User: The target is a JAB domain-containing protein from Acinetobacter.

Target sequence: MHDEYFQISFNDLDLSISKSVYDLWLKFRQINHYDTEACGVLIGTKDFANNHYCIESVTVPMSKEIRTKYSFTMKDRRHQQIVDKAYLDSNGTSIYLGTWHSHPQAIPIPSHIDYEDWQRCLKRNPDRNLFFIIIGLEQIKIVIHMNDEFMDRSLLIENKDI

Starting binder: VNEVFDDDSLDDEELMKLVKGEVEVLGEDEDLKELFEVLVKLYKEAKEEGDDDEEFLKRFLKAFAEFVKEKDPELSKEIIEFLEEQ

Structure prediction before any mutation:
């Protein structure tokens, strides 16, 4: 994949996020009063030699999601089907890398529900790191579970990107 | 090898935890009413299409009514009345 991307470091682990994914997330910012929380999953690759993950694509909200201004429940099984197809089409190199969702706040703060969901995601996929991403109005929060604790980084959404 | 969801639907304990968390996050009556309206829409769509989601959404609504009973007894009553009409 040769898209432009953002790079974020977590100690000895590096994450690249493709520009096309970043641009898509900007469209799901809850700018308007009535906008509901959006959600999806992350798909990308891991370079084992360099401990480097790359988020190449994401899924987006589908018709079975339960979405309000302040909450979401992702339940549409097509998210799983899209991941499975990406995995098969890539001969196993494209994999599930976690989840994303939006918050109506400028600076997103994970809820206790978010952490509980993320723990379940980690239990289901113990062979890799997962990334959990929250799209706020002014910042994107990127969360990882590492060394038995959650840690985060923030990516500032600049006016030129809007 | 890529598990986005658990294999099975949520059992009752897991569903109750999910609904409790949603009610706690929303907190206010207007936000809880929004959730009710969304659930009603999705339930009606599932019922019309014969979708397996109908039963999950019914369970969600029942749990929701239980958790809001103390905070918003009128909304709890509305949810129960909706379910009885189905």
């Amino acid at each position: 994949m040769h898209d432009e991307y953002f790079q974020i470091s977590f100690n000895d682990l590096d994450l690249s996020i493709s520009k096309s994914v970043y641009d898509l997330w900007l469209k799901f910012r809850q700018i308007n009063h009535y906008d509901t929380e959006a959600c999806g999953v992350l798909i990308g690759t891991k370079d084992f030699a360099n401990n480097h993950y790359c988020i190449e694509s994401v899924t987006v909200p589908m018709s079975k999601e339960i979405r309000t201004k302040y909450s979401f429940t992702m339940k549409d099984r097509r998210h799983q089907q899209i991941v499975d197809k990406a995995y098969l089409d890539s001969n196993g190199t494209s994999i599930y890398l976690g989840t994303w969702h939006s918050h109506p706040q400028a600076i997103p703060i994970p809820s206790h529900i978010d952490y509980e969901d993320w723990q379940r995601c980690l239990k289901r996929n113990p062979d890799r790191n997962l990334f959990f991403i929250i799209i706020g109005l002014e910042q994107i929060k990127i969360v990882i579970h590492m060394n038995d604790e959650f840690m985060d980084r923030s990516l500032l959404i600049e006016n030129k990107d809007i | 090898v890529n598990e986005v969801f658990d294999d099975d639907s949520l059992d009752d304990e897991e569903l109750m935890k999910l609904v409790k968390g949603e009610v706690e996050v929303l907190g206010e009556d207007e936000d809880l009413k929004e959730l009710f309206e969304v659930l009603v829409k999705l339930y009606k769509e599932a019922k019309e299409e014969g979708d397996d989601d109908e039963e999950f959404l019914k369970r969600f609504l029942k749990a929701f009514a239980e958790f809001v009973k103390e905070k918003d007894p009128e909304l709890s009553k509305e949810i129960i009345e909706f379910l009885e009409e189905q």

Advisor: All structures and binding effects here are computed predictions, untested by experiment.

User: The first round is Asp51Tyr/Phe60Met. Binder Asp51 forms a salt bridge with target Lys64, and Phe60 rests on target Ile66. Should this variant bind worse than the start, our first reference?

Advisor: Yes, it is predicted to be far worse. No reliable pose emerges. Losing either the charge pair or the aromatic packing could be responsible.

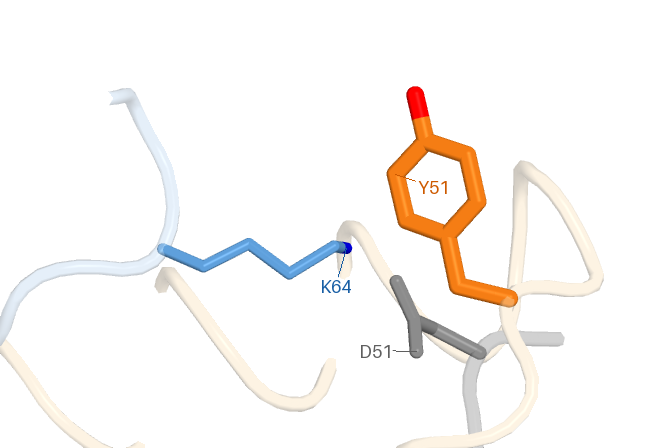
Asp51Tyr beside target Lys64, with the old side chain gray, the new one orange and target residues blue. These views use one predicted model apiece and draw its polar contacts as dashes; the discussion ignores those that don't recur across predictions.

User: Leu18, in the binder's first helix, only grazes target Thr73. Where does Leu18His land?

Advisor: Above the reference in predicted binding, so it becomes the new reference. His18 lies against Thr73 and hydrogen-bonds to it, which leucine's side chain cannot do. That polar match probably helps, and binder Glu22 and Leu57 also gain packing on target Ile113 and Ile66, respectively.

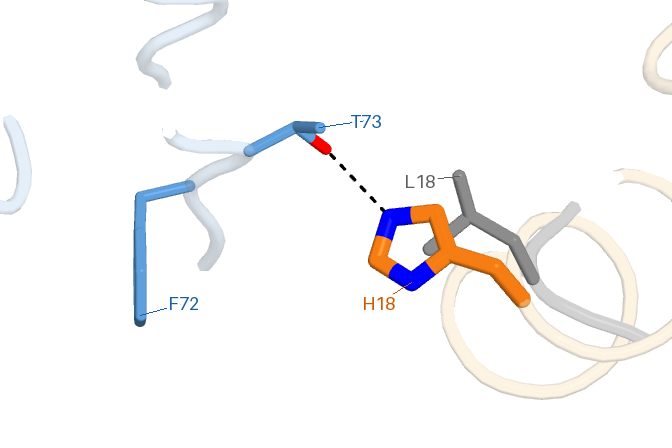
Leu18His with target Phe72 and Thr73.

User: Is Asn2Leu/Ala46Tyr beneficial? Asn2, in the binder's N-terminal loop, hydrogen-bonds to target Gln80, Tyr96 and Arg128 and touches Val83 and Ile95. Ala46 has no steady contact.

Advisor: No, it is predicted to be detrimental. Leu2 finds packing and keeps the backbone bond to target Gln80, but loses the bonds to Tyr96 and Arg128, while neighboring backbone bonds rearrange. Tyr46 reaches target Lys64. The lost polar bonds may matter, though neither change is isolated.

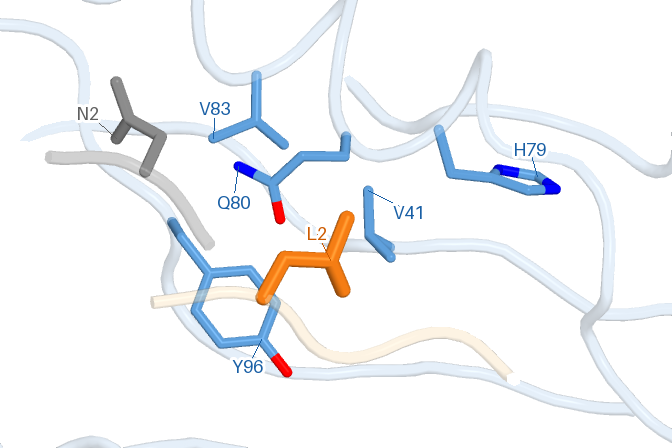
Asn2Leu near target Val41, Gln80 and Tyr96, with the old binder overlaid on the new pose.

User: Binder Val4 nestles against target Gln80, Val83 and Tyr96, with backbone bonds to Gln80 and Arg124. Might Val4Phe/Ala46Tyr bind more poorly?

Advisor: Yes, much poorer binding is expected. Phe4 lies on target Val83 and Tyr87 without those backbone bonds, binder Asn2 loses contacts, and Tyr46 again meets target Lys64. The ring may not fit valine's site, but this pair cannot establish that.

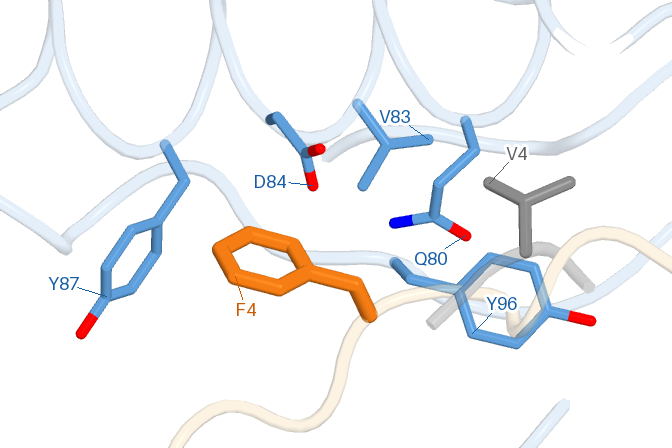
Val4Phe near target Gln80, Val83 and Tyr87, with the old binder overlaid on the new pose.

User: Leu35, in the binder's second helix, sits on target Thr68. Should Leu35Tyr bind worse than the reference?

Advisor: Yes, far worse in the prediction. Tyr35 touches both Thr68 and Ile66 on the target, but binder Glu34 loses its bond to the target Lys69 backbone, and binder Leu57 leaves Ile66. The larger ring probably disturbs its neighbors' fit.

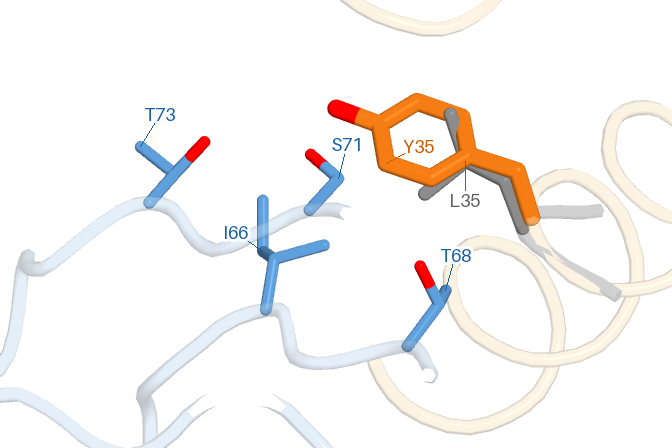
Leu35Tyr with target Ile66 and Thr68.

User: Besides that bond to Lys69, binder Glu34 leans on target Thr68. Where does Glu34Arg land?

Advisor: Far below the reference, as modeled. Arg34 loses both contacts and only brushes target Tyr34. Arginine probably cannot replace glutamate as a hydrogen-bond acceptor, and its positive charge may be unwelcome beside a lysine.

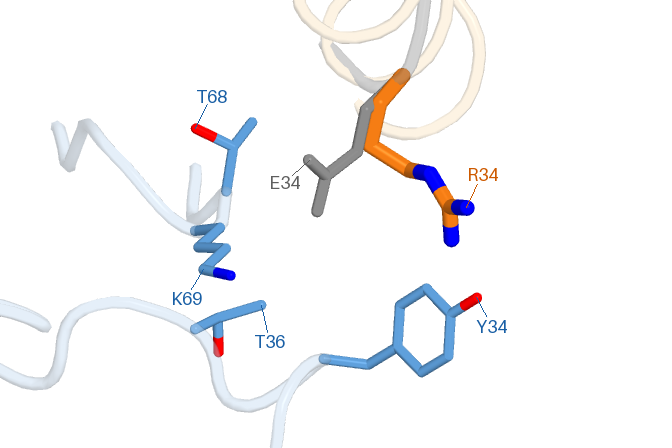
Glu34Arg with target Tyr34, Thr68 and Lys69.

User: Can Asn2Gln/Asp31Val be considered beneficial? Binder Asn2 has its hydrogen-bond network, and Asp31 touches target Tyr70.

Advisor: No, it is predicted to be strongly detrimental, with no trustworthy pose. Glutamine keeps the amide but may overshoot asparagine's partners; Val31 could equally be the cause.

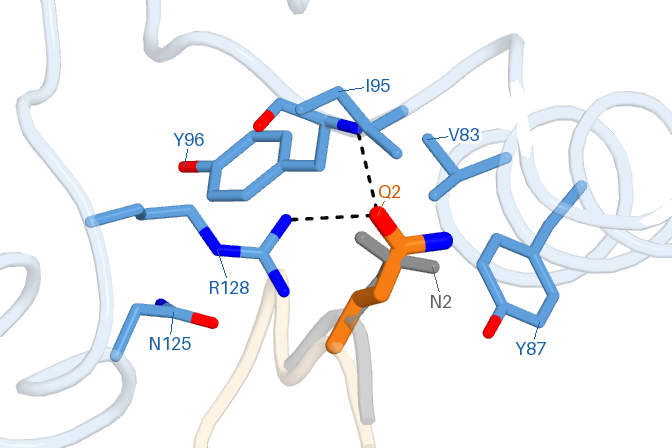
Asn2Gln near target Tyr96, Asn125 and Arg128.

User: Val4Trp/Glu14Asp changes the binder's nestled valine and a glutamate that scarcely reaches target Arg120. Might it bind more poorly?

Advisor: Yes, much poorer binding is expected, and the complex cannot be placed confidently. Tryptophan's bulk is the likelier cause, since Glu14 has little contact to lose.

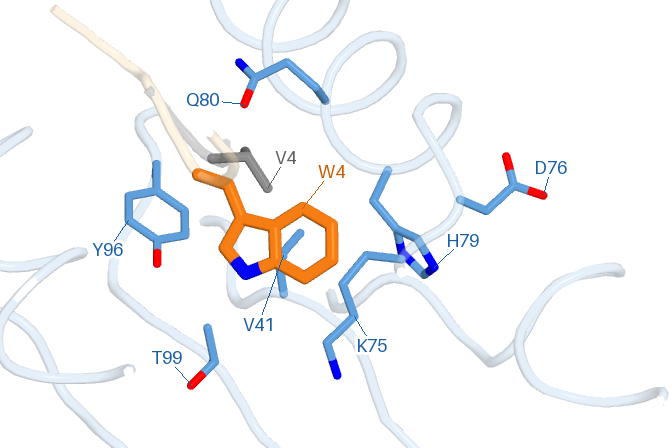
Val4Trp near target Val41, His79, Gln80 and Tyr96.

User: Should Val4Phe alone, replacing the valine against target Gln80, Val83 and Tyr96, bind worse?

Advisor: Yes, it is predicted to be far worse, again without a dependable pose. This isolates position 4 and suggests that the site is too tight for an aromatic ring.

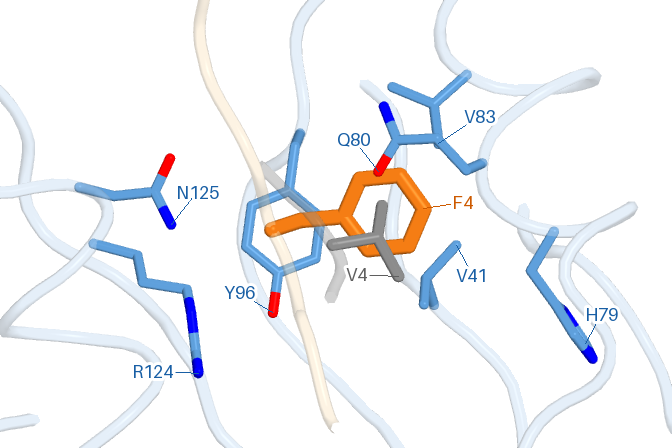
Val4Phe near target Gln80, Val83 and Tyr96.

User: Where does Glu14Tyr/Asp53Gly land? Binder Glu14 grazes target Arg120, while Asp53, in the third helix, forms salt bridges with target Lys64 and Lys75.

Advisor: About on par in the prediction, so the reference stays. Tyr14 settles against Arg120, while Gly53 gives up both bridges and hardly touches Lys75. A gain may offset a loss, or both effects may be small.

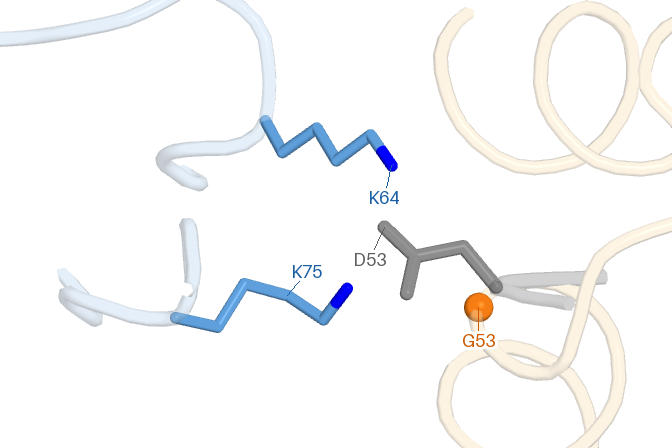
Asp53Gly with target Lys64 and Lys75.

User: Is Val1Gly/Leu57Tyr beneficial? Binder Val1 bonds through its backbone to target Arg128, and Leu57 rests on target Ile66.

Advisor: Yes, a benefit is predicted, and both changes enter the reference. Tyr57 keeps the Ile66 packing and adds a hydrogen bond to the target Lys64 backbone. Gly1 makes little contact, but binder Asn2 gains a backbone bond to target Asn125, and Val4 gains packing on target Val41 and His79. The new hydroxyl, a more flexible terminus, or both may be responsible.

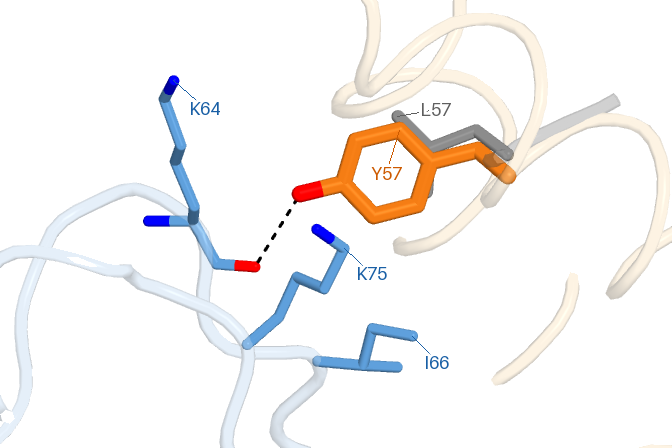
Leu57Tyr with target Lys64, Ile66 and Lys75.

User: Binder Glu14 still only skims target Arg120. Might Glu14Arg bind more poorly?

Advisor: No, predicted binding is similar, and the reference stays. Arg14 makes no lasting contact, so this position seems peripheral enough to tolerate a charge reversal.

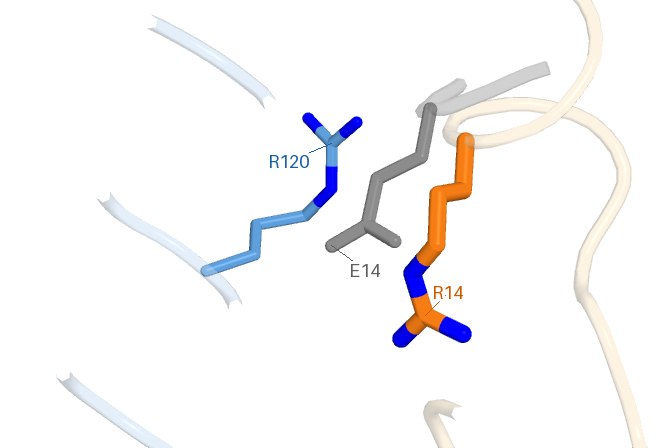
Glu14Arg with target Arg120.

User: Should Asp53Gln, replacing the binder's bridge to target Lys64 and Lys75, bind worse?

Advisor: Yes, far worse by prediction. Gln53 touches and hydrogen-bonds to Lys75, but both salt bridges disappear. Lost charge may contribute, yet glycine was tolerated alongside Tyr14 in an earlier reference, so the contacts do not fully explain the drop.

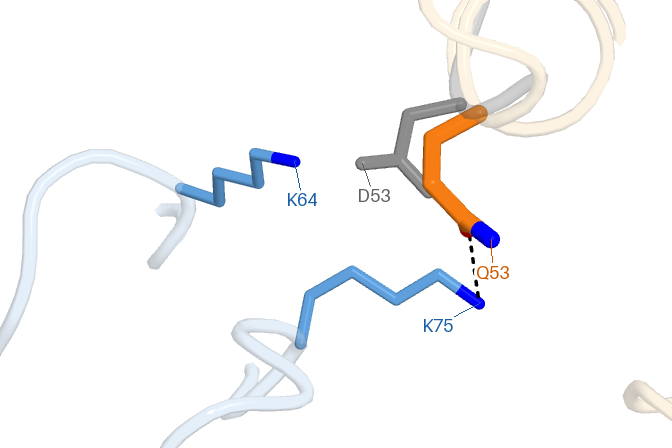
Asp53Gln with target Lys64 and Lys75.

User: Binder Val4 now touches target Val41 and His79 as well as Gln80, Val83 and Tyr96. Where does Val4Phe land on this reference?

Advisor: Far below it in predicted binding. Phe4 keeps only the His79 and Gln80 packing and loses its backbone bonds, while binder Phe5 loses packing on target Met74, Asp76 and Gln80. The ring apparently unseats its neighbor too.

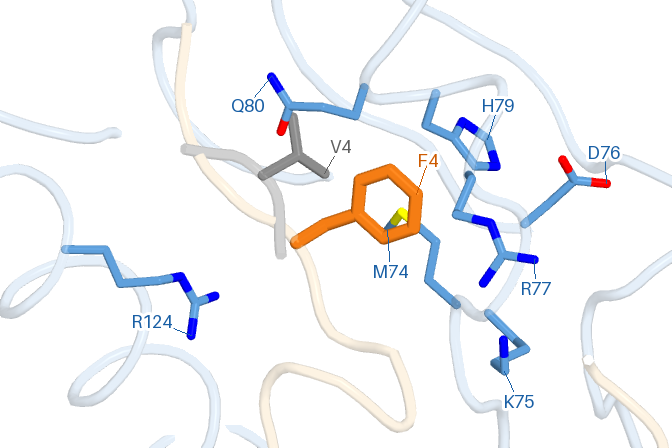
Val4Phe near target Met74, His79 and Gln80.

User: Is Glu3Pro/Val4Phe beneficial? Next to that valine, binder Glu3 lies on target Arg124 and makes backbone bonds to Arg124 and Asn125.

Advisor: No, it is predicted to be very detrimental. Pro3 moves to target Gln80 and Tyr96, Phe4 moves to target Met74 while still bonding to Arg124, and binder Asn2 loses contacts. Phe4 alone causes a large drop, so proline's share is unclear.

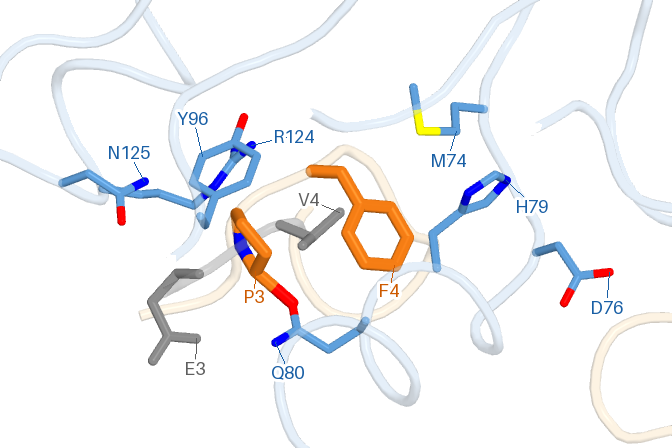
Glu3Pro/Val4Phe near target Met74, Gln80, Tyr96 and Arg124.

User: Might Asn2Leu/Glu3Pro bind more poorly? Both original residues bond to target Asn125, alongside their other contacts.

Advisor: Yes, much poorer binding is expected. The pose shifts, Leu2 has no stable contact, and Pro3 merely brushes target Arg124. Leucine lacks asparagine's amide, while proline restricts the backbone and has no NH to donate; either could loosen the loop.

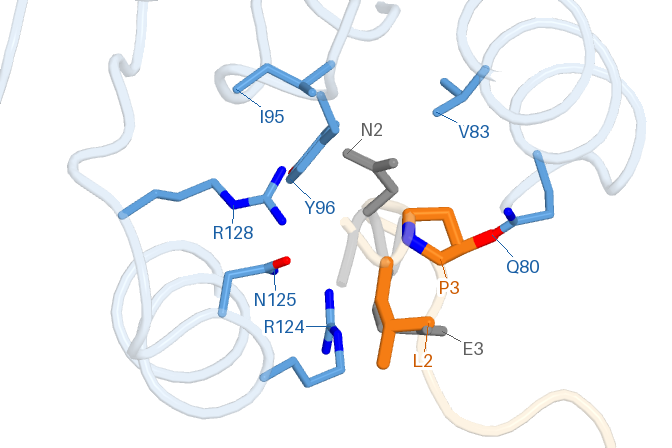
Asn2Leu/Glu3Pro near target Gln80, Tyr96, Arg124 and Asn125.

User: Should Glu3Ala/Leu10Met bind worse? Binder Glu3 holds target Arg124 and Asn125, and Leu10 grazes target Arg120.

Advisor: No, it is predicted to be about the same, so the reference stays. Ala3 keeps both backbone bonds and the Arg124 packing, while Met10 makes no steady contact. Position 3 seems to work mainly through its backbone.

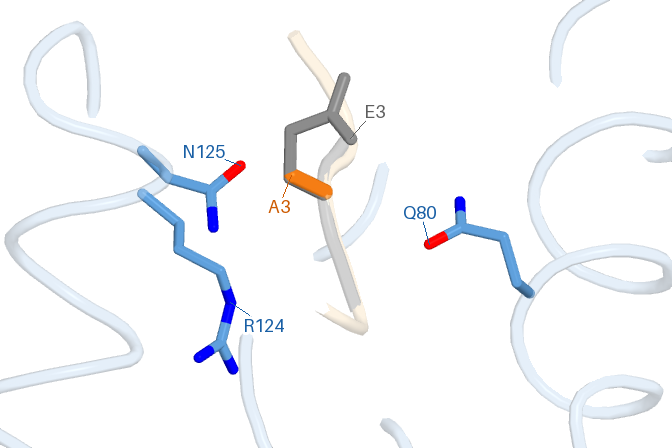
Glu3Ala with target Arg124 and Asn125.

User: Binder Glu24 hydrogen-bonds to target His112, and Leu39 rests on target Ile66. Where does Glu24Pro/Leu39Arg land?

Advisor: Far below the reference in the prediction, with no credible pose. Proline may disrupt the first helix, and arginine puts a charge against a hydrophobic patch; their effects cannot be separated.

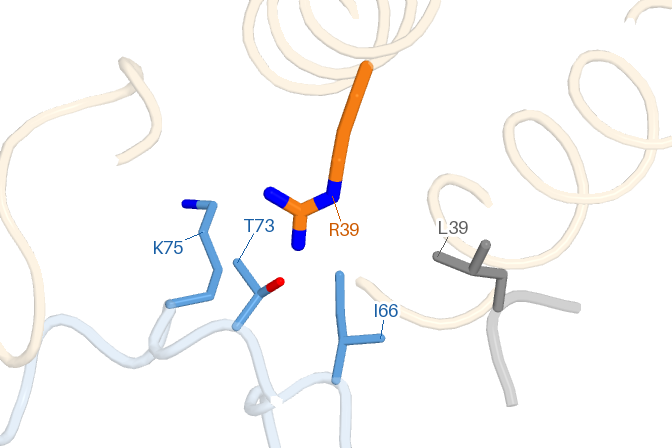
Leu39Arg near target Ile66, Thr73 and Lys75, with the variant overlaid on the earlier pose.

User: Which design is best overall, and what does this target want?

Advisor: The best carries Val1Gly/Leu18His/Leu57Tyr and is predicted to bind far better than the start, with a confidently modeled interface.

Its sequence: GNEVFDDDSLDDEELMKHVKGEVEVLGEDEDLKELFEVLVKLYKEAKEEGDDDEEFYKRFLKAFAEFVKEKDPELSKEIIEFLEEQ

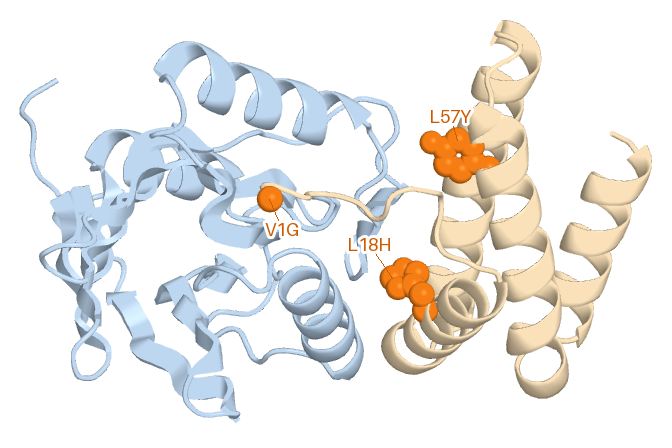
The final complex, target pale blue and binder pale orange, with changed side chains as orange spheres.

The predictions favor a binder loop held by hydrogen bonds to target Gln80, Tyr96, Arg124, Asn125 and Arg128. That means compact valine at position 4, probably asparagine at 2, and an undisturbed backbone at 3. Binder Phe5 and Asp6 add packing and a salt bridge, though neither was varied.

On the binder's helices, they favor His18 bonding to target Thr73, Glu34 bonding to the target Lys69 backbone, and Leu35 on target Thr68. Hydrophobic side chains at 38, 39, 42, 57 and 60 cover target Ile66, with Tyr57 adding a hydrogen bond, while Asp51 and Asp53 pair with target lysines. Position 14 appears permissive.

The predictions argue against aromatic bulk at 4, tyrosine at 35, arginine at 34 and glutamine at 53. Replacing Asn2, introducing proline at 3 or 24, and placing a charge at 39 also look risky, but appear only in paired changes.